Mutating a nanobody against Blautia producta PhoB

The target is the phosphate regulon transcriptional regulatory protein PhoB, possibly a single domain of it: MTVYVKERKVMKGEEELILKPMEFDCLMLFIKNKNIALTREQILNELWGIQFEGETRTVDVHVARIRKKLGWQEMIRTVPRIGYRLEAEK

The binder starts as this nanobody: QVQLQESGGGLVQAGGSLRLSCAASGNTDSIFWMGWYRQAPGKEREFVAAIYISGRLRYADSVKGRFTISRDNAKNTVYLQMNSLKPEDTAVYYCASGAGSYWGQGTQVTVSS

A model of the two together, with the target as the first chain:
């Protein structure tokens, strides 16, 4: 999978995956923190900023959308009672 | 590791304008967002504005409509255009990146009446 940051484009092989700006930011947050568990609060704060409509379920919705669009159900792991982690090869 | 260098601060009269710059160097591929915080004497640091890797923008309510954050084509420098400045905008302005993990040294903005 290739990410073209300036073009906000995600390619899975020859297929372009269409992400909204918030979804793209969420994906990039995980990529830049691969193999590190991020709490829902950390994700919320990075993407939406401190404290506007601080429901952590918003994070869950966006993770679900990314998992579906990328087919990454096994790549982005739920870490029970903590949050989420993108698991990538060492 | 990312180094952030601010410039453009100074003394300006109320109603005036300033433009702050922040240049990033080092491991800039790690940058997810860049932005600005400020801290007035005796007050807590507060968020001002951010620009995300997607181009998405965020502003604090207190500066919305007066301040504009932007990024150049190189994407390693962000700007804060501050218009209609008020005395309450007086603060040290810090460039920030990565959940506040990287900070510049700060640049003083003083708005006189």
């Amino acid at each position: 999978m290739t990410v073209y940051v300036k073009e906000r484009k995600v390619m899975k092989g020859e297929e372009e995956l269409i992400l909204k700006p918030m979804e793209f930011d969420c994906l990039m947050l995980f990529i830049k923190n691969k193999n590190i568990a991020l709490t829902r609060e950390q994700i919320l704060n990075e993407l939406w900023g401190i404290q506007f409509e601080g429901e952590t379920r918003t994070v869950d919705v966006h993770v679900a959308r990314i998992r579906k669009k990328l087919g990454w159900q096994e790549m982005i792991r739920t870490v029970p009672r903590i949050g989420y982690r993108l698991e990538a090869e060492k | 590791q990312v180094q952030l260098q601010e410039s453009g601060g100074g003394l300006v009269q109320a109603g005036g304008s300033l433009r702050l710059s922040c240049a990033a160097s080092g491991n800039t591929d790690s940058i997810f967002w860049m932005g600005w915080y400020r801290q007035a004497p005796g007050k807590e640091r507060e968020f001002v504005a951010a620009i995300y890797i997607s181009g998405r923008l965020r502003y604090a309510d207190s500066v919305k409509g007066r301040f504009t954050i932007s990024r150049d084509n190189a994407k390693n420098t962000v700007y804060l255009q501050m218009n209609s400045l008020k005395p309450e905008d007086t603060a040290v302005y810090y460039c920030a990146s990565g959940a506040g993990s990287y900070w510049g040294q700060g640049t003083q903005v003083t708005v006189s009446s």

Residues are numbered sequentially along each chain, without an antibody numbering scheme. The site on PhoB spans helical residues from Pro21 to Asn33 and Asn45 to Trp48, the following loop, and Arg8 on a nearby strand. Acidic Asp25 and Glu46 lie among hydrophobic Met28, Leu29 and Leu47.

All structures and effects here are computed predictions, and binding has not been measured. Each mutant is made from, and compared with, the template, the leading nanobody at that point.

What do Asp29→Gly in CDR1 and Ser54→Gly in CDR2 do together? Asp29's backbone hydrogen-bonds to PhoB's Lys32, while Ser54 bonds to the target's Arg8 and Asp25 and rests against its Pro21. Result: predicted binding is reduced. The mutant finds no reliable placement. Glycine removes the serine hydroxyl and may loosen both loops, but the mutations cannot be judged separately.

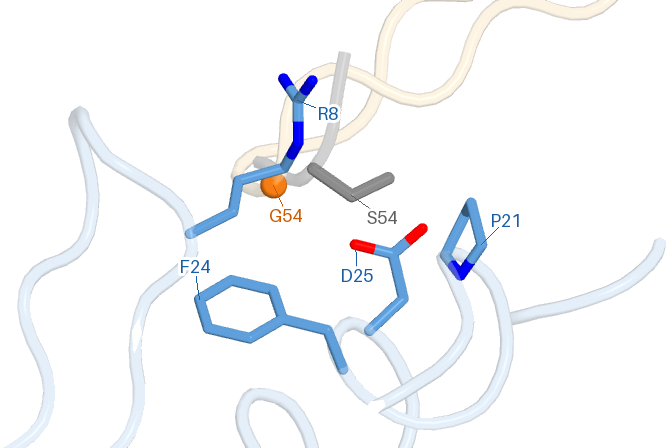
Ser54→Gly beside the target's Arg8, Pro21, Phe24 and Asp25, with the old side chain gray, the new one orange and target residues blue. Here and below, any dashes link polar atoms that lie close in one sampled model; the discussion ignores those that don't recur across predictions.

How does Phe32→Met fare in CDR1? The ring lies against PhoB's Asp25, Met28, Leu29, Glu46 and Leu47. Result: predicted binding is improved, and this mutant becomes the template. Methionine keeps the first three partners and trades the others for the target's Lys32. The binder's Ile53 gains contact with PhoB's Asp25, while its Tyr52 loses a hydrogen bond and its Arg58 a contact. A flexible hydrophobic chain may fit this patch more comfortably than a rigid ring.

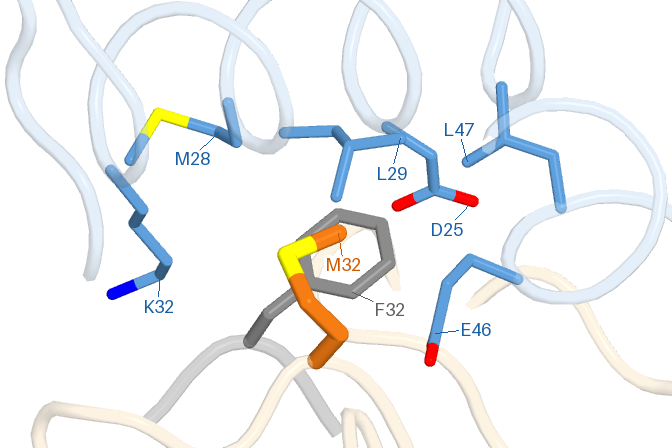
Phe32→Met among the target's Asp25, Met28, Leu29, Lys32, Glu46 and Leu47.

What about Ser30→Leu with Gly55→Arg? The old residues only graze PhoB, at Lys32 and Arg8 respectively. Result: the pair is predicted to be severely damaging. No dependable complex emerges. A new arginine could repel the target's Arg8, though the leucine may also contribute.

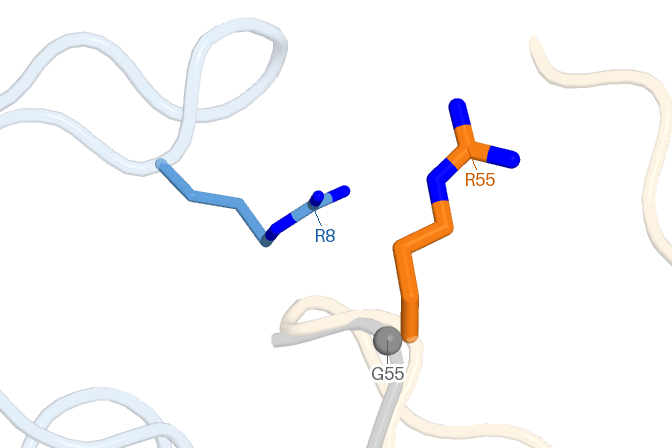
Gly55→Arg near the target's Arg8.

What follows from Ile53→Lys and Ser54→Trp in CDR2? Ile53 contacts PhoB's Val5, Asp25 and Met28. Ser54 nestles against the target's Pro21 and Phe24, hydrogen-bonding to its Arg8, Pro21 and Asp25. Result: the mutant ranks far worse. Its position on PhoB is uncertain, plausibly because a charge enters a partly hydrophobic patch while a large ring crowds the serine's niche.

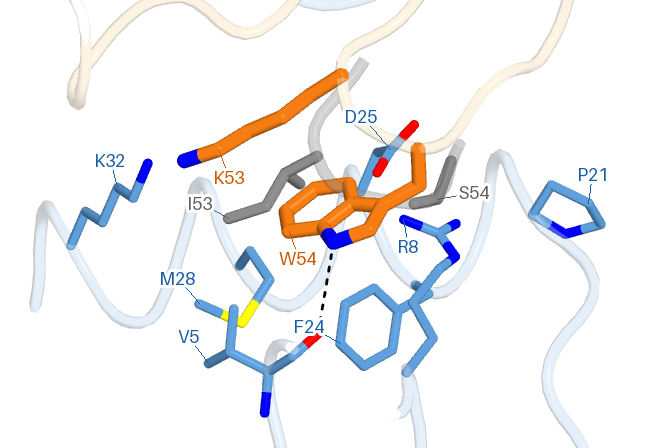
Ile53→Lys and Ser54→Trp with target residues including Val5, Pro21, Asp25 and Met28.

Now consider Arg56→Leu, also in CDR2. The arginine forms a salt bridge with PhoB's Asp25, bonds to the backbone of its Leu47 and leans on its Pro21 and Met22. What happens? Result: the mutation is predicted to destabilize the complex greatly. No convincing arrangement remains. Leucine can make neither polar interaction, which probably explains the loss.

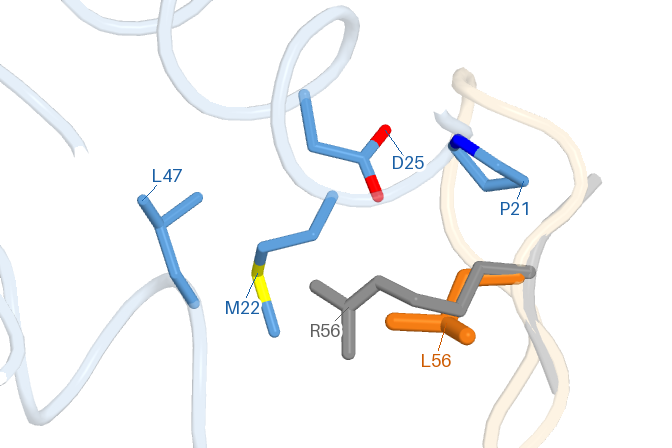
Arg56→Leu, laid onto the template's pose, with the target's Pro21, Met22, Asp25 and Leu47.

What does Ile53→Pro do to a residue touching the target's Val5, Asp25 and Met28? Result: predicted binding is sharply reduced. The nanobody cannot be placed with confidence. Proline reaches less far and constrains the backbone, so it may distort the loop carrying the binder's Ser54 and Arg56.

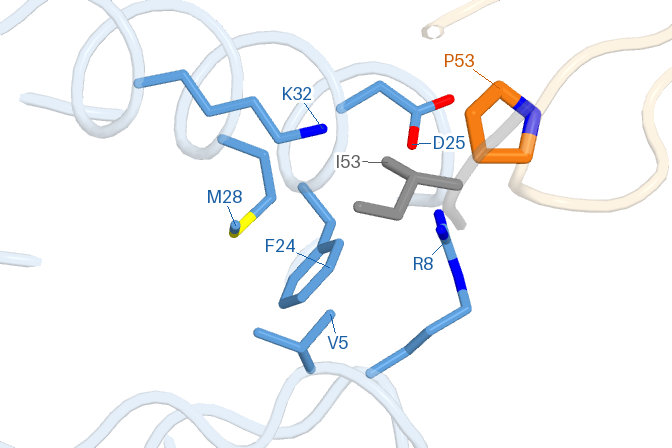
Ile53→Pro with target residues including Val5, Asp25 and Met28.

How about Ser54→Thr, at the serine that bonds to PhoB's Arg8, Pro21 and Asp25? Result: this mutant ranks much worse, with no settled docking geometry. The hydroxyl survives, so the added methyl group is the likely trouble, either crowding the niche or turning the hydroxyl away from its partners.

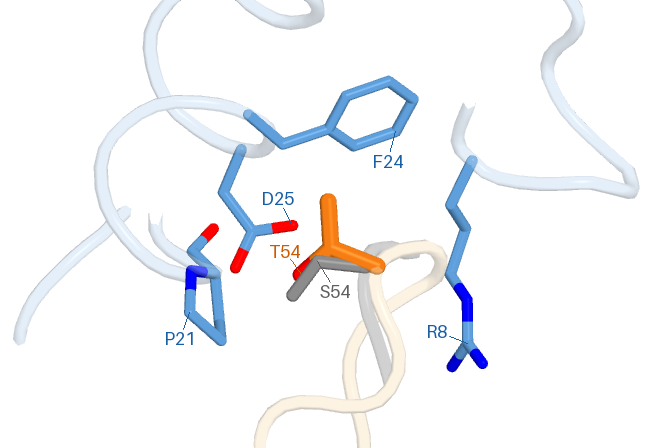
Ser54→Thr, laid onto the template's pose, with the target's Arg8, Pro21, Phe24 and Asp25.

What is the effect of Tyr52→Asp in CDR2, where the ring rests against the target's Asp25 and Leu47? Result: the change is predicted to be highly damaging. The complex is left ill defined. Aspartate gives up the ring's broad surface and probably brings negative charge close to PhoB's Asp25.

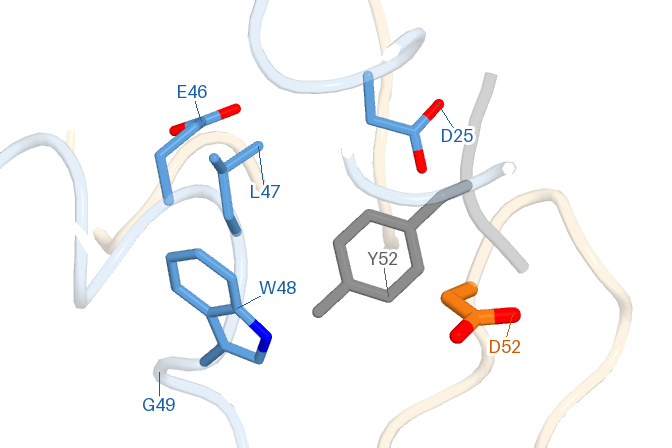
Tyr52→Asp with target residues including Asp25, Glu46 and Leu47.

Suppose Ile53→Trp accompanies Arg56→Leu. Ile53 touches PhoB's Val5, Asp25 and Met28, and Arg56 supplies the salt bridge to that aspartate. What then? Result: predicted binding falls steeply, and no credible pose appears. Leu56 alone has a similar effect, so we learn only that tryptophan does not compensate.

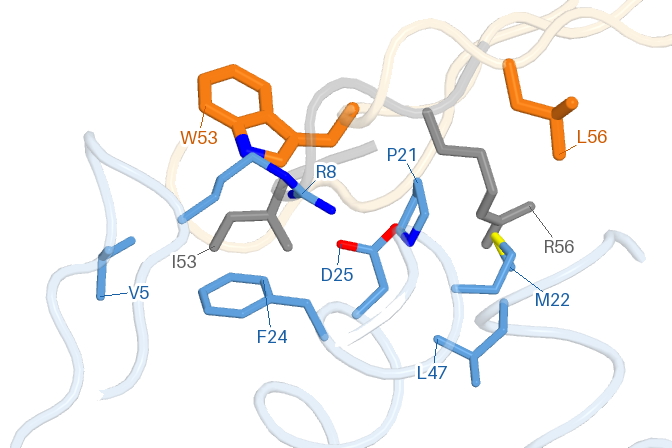
Ile53→Trp and Arg56→Leu with target residues including Val5, Met22, Asp25 and Leu47.

Where do Ile31→Met and Arg56→Lys lead? Ile31, in CDR1, brushes the target's Lys32, while Arg56 links the target's Asp25 and Leu47 backbone. Result: the mutant ranks far below the template. Its placement is unresolved. Lysine keeps the charge but may be unable to bridge both partners as arginine's forked tip does, although Met31 could share the blame.

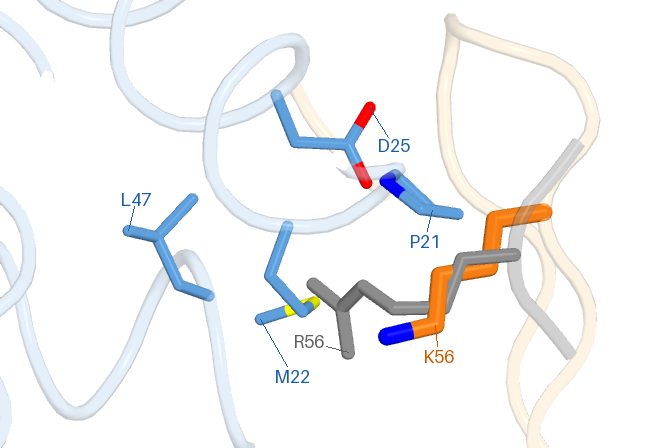
Arg56→Lys with the target's Pro21, Met22, Asp25 and Leu47.

What of Ser54→Asn with Gly100→Pro? Ser54 holds its hydrogen bonds around PhoB's Asp25, whereas Gly100 in CDR3 has no lasting target contact. Result: the pair is predicted to destabilize the complex severely. No trustworthy interface forms. Asparagine may be too large, as threonine seems to be, and proline could separately reshape CDR3.

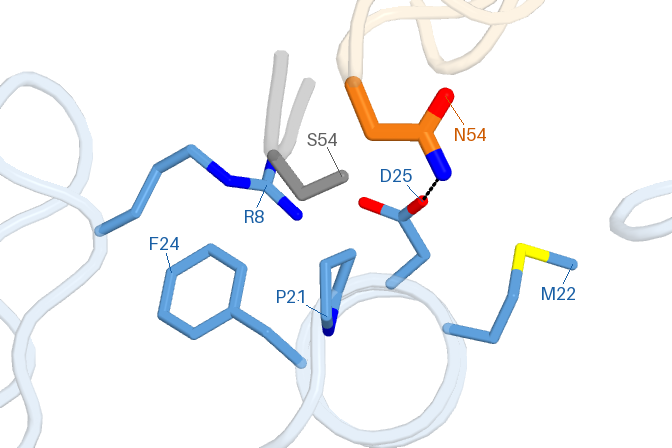
Ser54→Asn with target residues including Arg8, Pro21 and Asp25.

How do Gly55→Asp and Ala99→Gln compare with the template? Gly55 skims the target's Arg8, and Ala99 in CDR3 touches its Glu46. Result: the pair is predicted to be advantageous, and both mutations are carried forward. Gln99 keeps that contact, reaches PhoB's Leu29 and hydrogen-bonds to its Asn33. Asp55 makes no persistent contact, but the binder's Arg71 no longer sits close to the like-charged target Arg8. Either the longer reach or the eased repulsion could account for the gain.

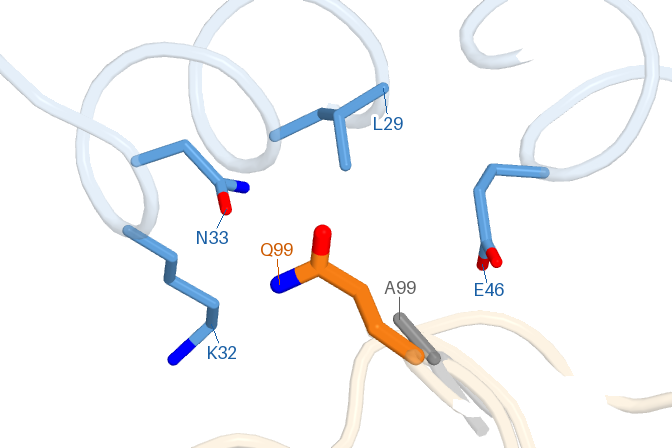
Ala99→Gln with the target's Leu29, Lys32, Asn33 and Glu46.

What happens with Met32→Phe and Ile53→Leu? Both old residues contact PhoB's Asp25 and Met28, with Met32 also touching its Leu29 and Lys32, and Ile53 its Val5. Result: the mutant ranks worse. Phe32 exchanges the target's Lys32 for Leu47, Leu53 only grazes the target's Arg8 and Asp25, and the binder's Ser54 loses its backbone bond to that arginine. The decline fits the earlier preference for methionine, but leucine's share is unknown.

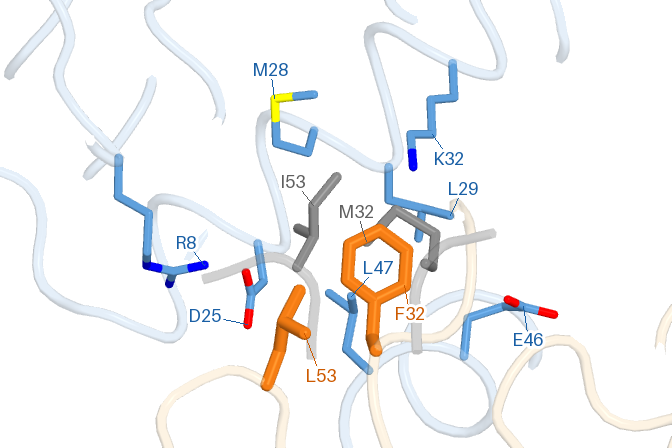
Met32→Phe and Ile53→Leu with target residues including Arg8, Asp25, Met28 and Leu47.

What do Ile31→Val and Trp33→Ala bring in CDR1? Ile31 lightly touches PhoB's Lys32, and Trp33 hydrogen-bonds to its Glu46. Result: predicted binding is greatly reduced. The nanobody has no clear resting place. Losing the indole and its hydrogen bond seems the likelier cause, though neither mutation is tested alone.

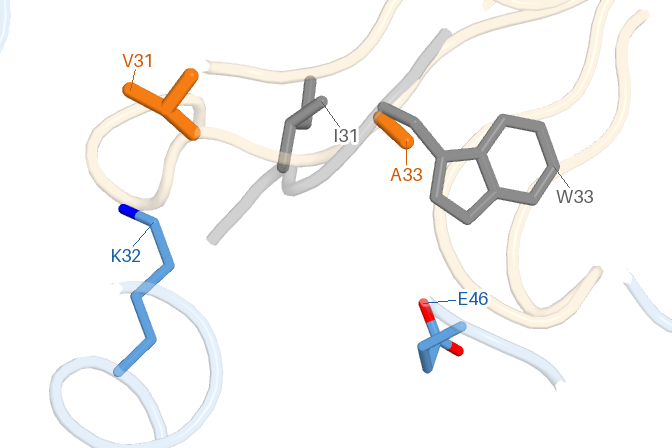
Ile31→Val and Trp33→Ala, laid onto the template's pose, with the target's Lys32 and Glu46.

And Tyr52→Val? In this template the tyrosine lies against PhoB's Asp25 and Leu47 and bonds to that leucine's backbone. Result: the mutation is predicted to be very damaging, leaving the pose in doubt. Valine adds no charge yet fares like aspartate, suggesting that a short side chain cannot fill the ring's space.

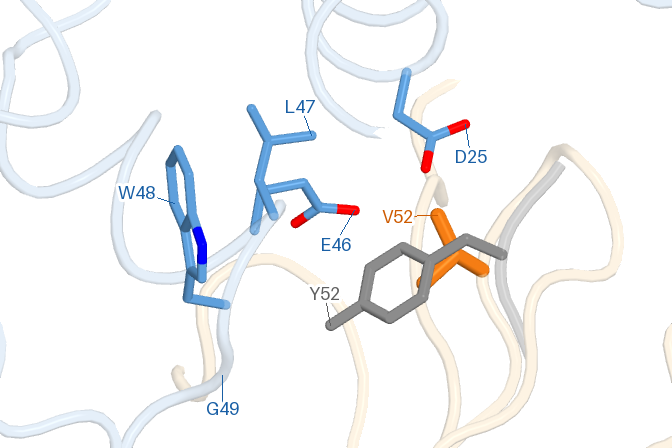
Tyr52→Val with target residues including Asp25, Leu47 and Trp48.

How does the complex respond to Ile31→Asp and Met32→Asn? Ile31 sits at the edge of the target's Lys32, while Met32 covers its Asp25, Met28, Leu29 and Lys32. Result: the mutant ranks far worse, and no firm docking is found. Short, polar asparagine probably suits the hydrophobic patch poorly, and the new aspartate may also disturb CDR1.

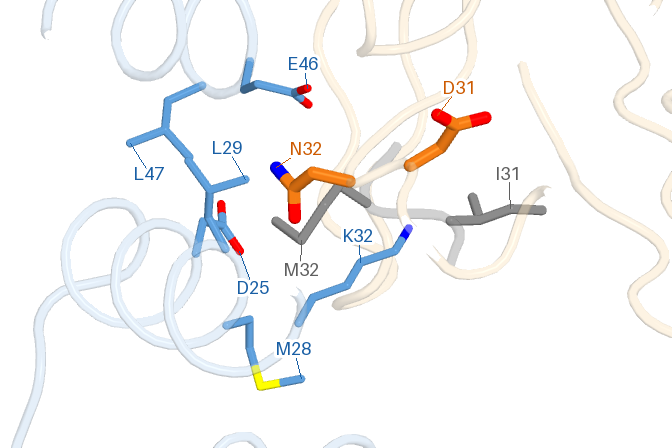
Ile31→Asp and Met32→Asn with target residues including Met28, Leu29 and Lys32.

What comes of Tyr52→Phe with Ile53→Leu? Tyr52 contacts PhoB's Asp25 and Leu47, bonding to the latter's backbone, and Ile53 meets the target's Val5, Asp25 and Met28. Result: the pair is predicted to stabilize the complex, giving a new template. Phe52 lies against PhoB's Leu47 and Trp48, and Leu53 keeps only the target's Met28, which the binder's Met32 now leaves. The binder's Trp33 gains close contact with PhoB's Glu46, Gly49 and Ile50. The nanobody may be settling toward that loop, though neither mutation can claim the credit alone.

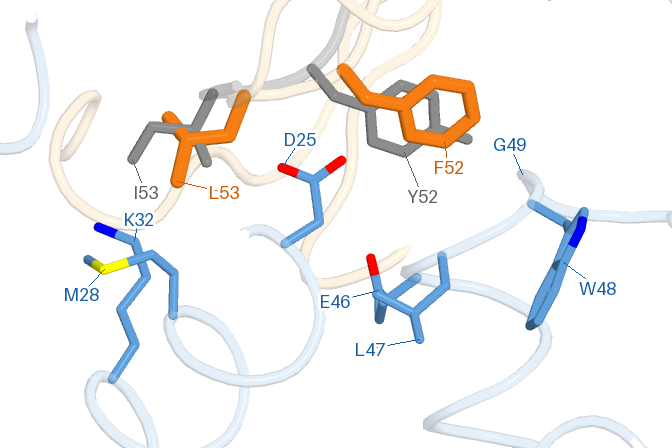
Tyr52→Phe and Ile53→Leu with target residues including Met28, Leu47 and Trp48.

What about Phe52→Ser and Arg58→Leu in CDR2? The binder's Phe52 touches PhoB's Leu47 and Trp48. Arg58 bonds to that tryptophan's backbone and lies against both it and the target's own Phe52. Result: predicted binding drops heavily. No well-supported pose survives, probably because the ring and the arginine both lose their hold around the target's Trp48.

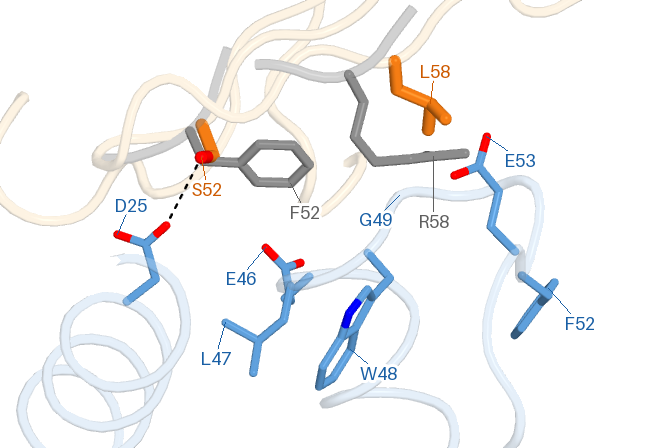
Phe52→Ser and Arg58→Leu with target residues including Leu47, Trp48 and PhoB's own Phe52.

What do Met32→Phe and Leu53→Ile do here? Met32 contacts PhoB's Asp25, Leu29 and Lys32, and Leu53 its Met28. Result: the mutant ranks much worse. Phe32 adds the target's Met28, Glu46 and Leu47, and Ile53 regains the target's Val5 and Asp25. These broader contacts do not explain the decline, although it agrees with the earlier preference for methionine.

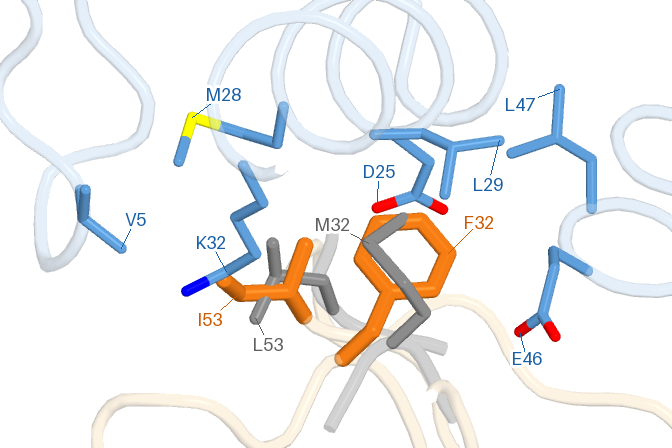
Met32→Phe and Leu53→Ile with target residues including Val5, Asp25, Met28 and Leu47.

The best design overall carries Phe32→Met, Tyr52→Phe, Ile53→Leu, Gly55→Asp and Ala99→Gln. It ranks far better than the start, with moderate confidence in its predicted interface. Its sequence is: QVQLQESGGGLVQAGGSLRLSCAASGNTDSIMWMGWYRQAPGKEREFVAAIFLSDRLRYADSVKGRFTISRDNAKNTVYLQMNSLKPEDTAVYYCASGQGSYWGQGTQVTVSS

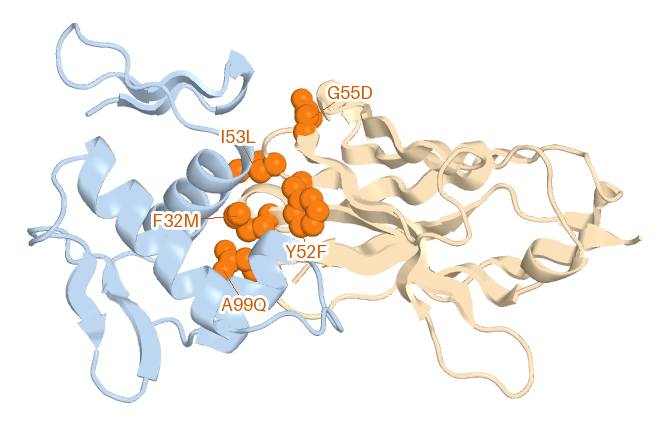
The final complex, with PhoB pale blue, the nanobody pale orange and side chains that differ from the start as orange spheres.

What, then, does PhoB want? Around its Asp25, the predictions favor a small hydroxyl at binder position 54 and an arginine at 56 that also reaches the target's Leu47 backbone. They favor flexible, hydrophobic methionine at 32 against PhoB's Leu29, and an aromatic ring at 52 against its Leu47 and Trp48, best as phenylalanine paired with Leu53.

The binder's Trp33 and Gln99 engage the target's Glu46, with the glutamine also bonding to PhoB's Asn33, though it is tested only alongside Asp55. The binder's Arg58 holds the target's Trp48, and framework Tyr37 and Trp103 meet the target's Ile50.

The predictions disfavor threonine at 54, leucine at 56, proline at 53 and short side chains at 52. Paired mutants also caution against other replacements at 54 and 56, a polar residue at 32, removing Trp33 and adding positive charge near PhoB's Arg8. On this surface, fit appears to matter more than how many neighbors a side chain touches.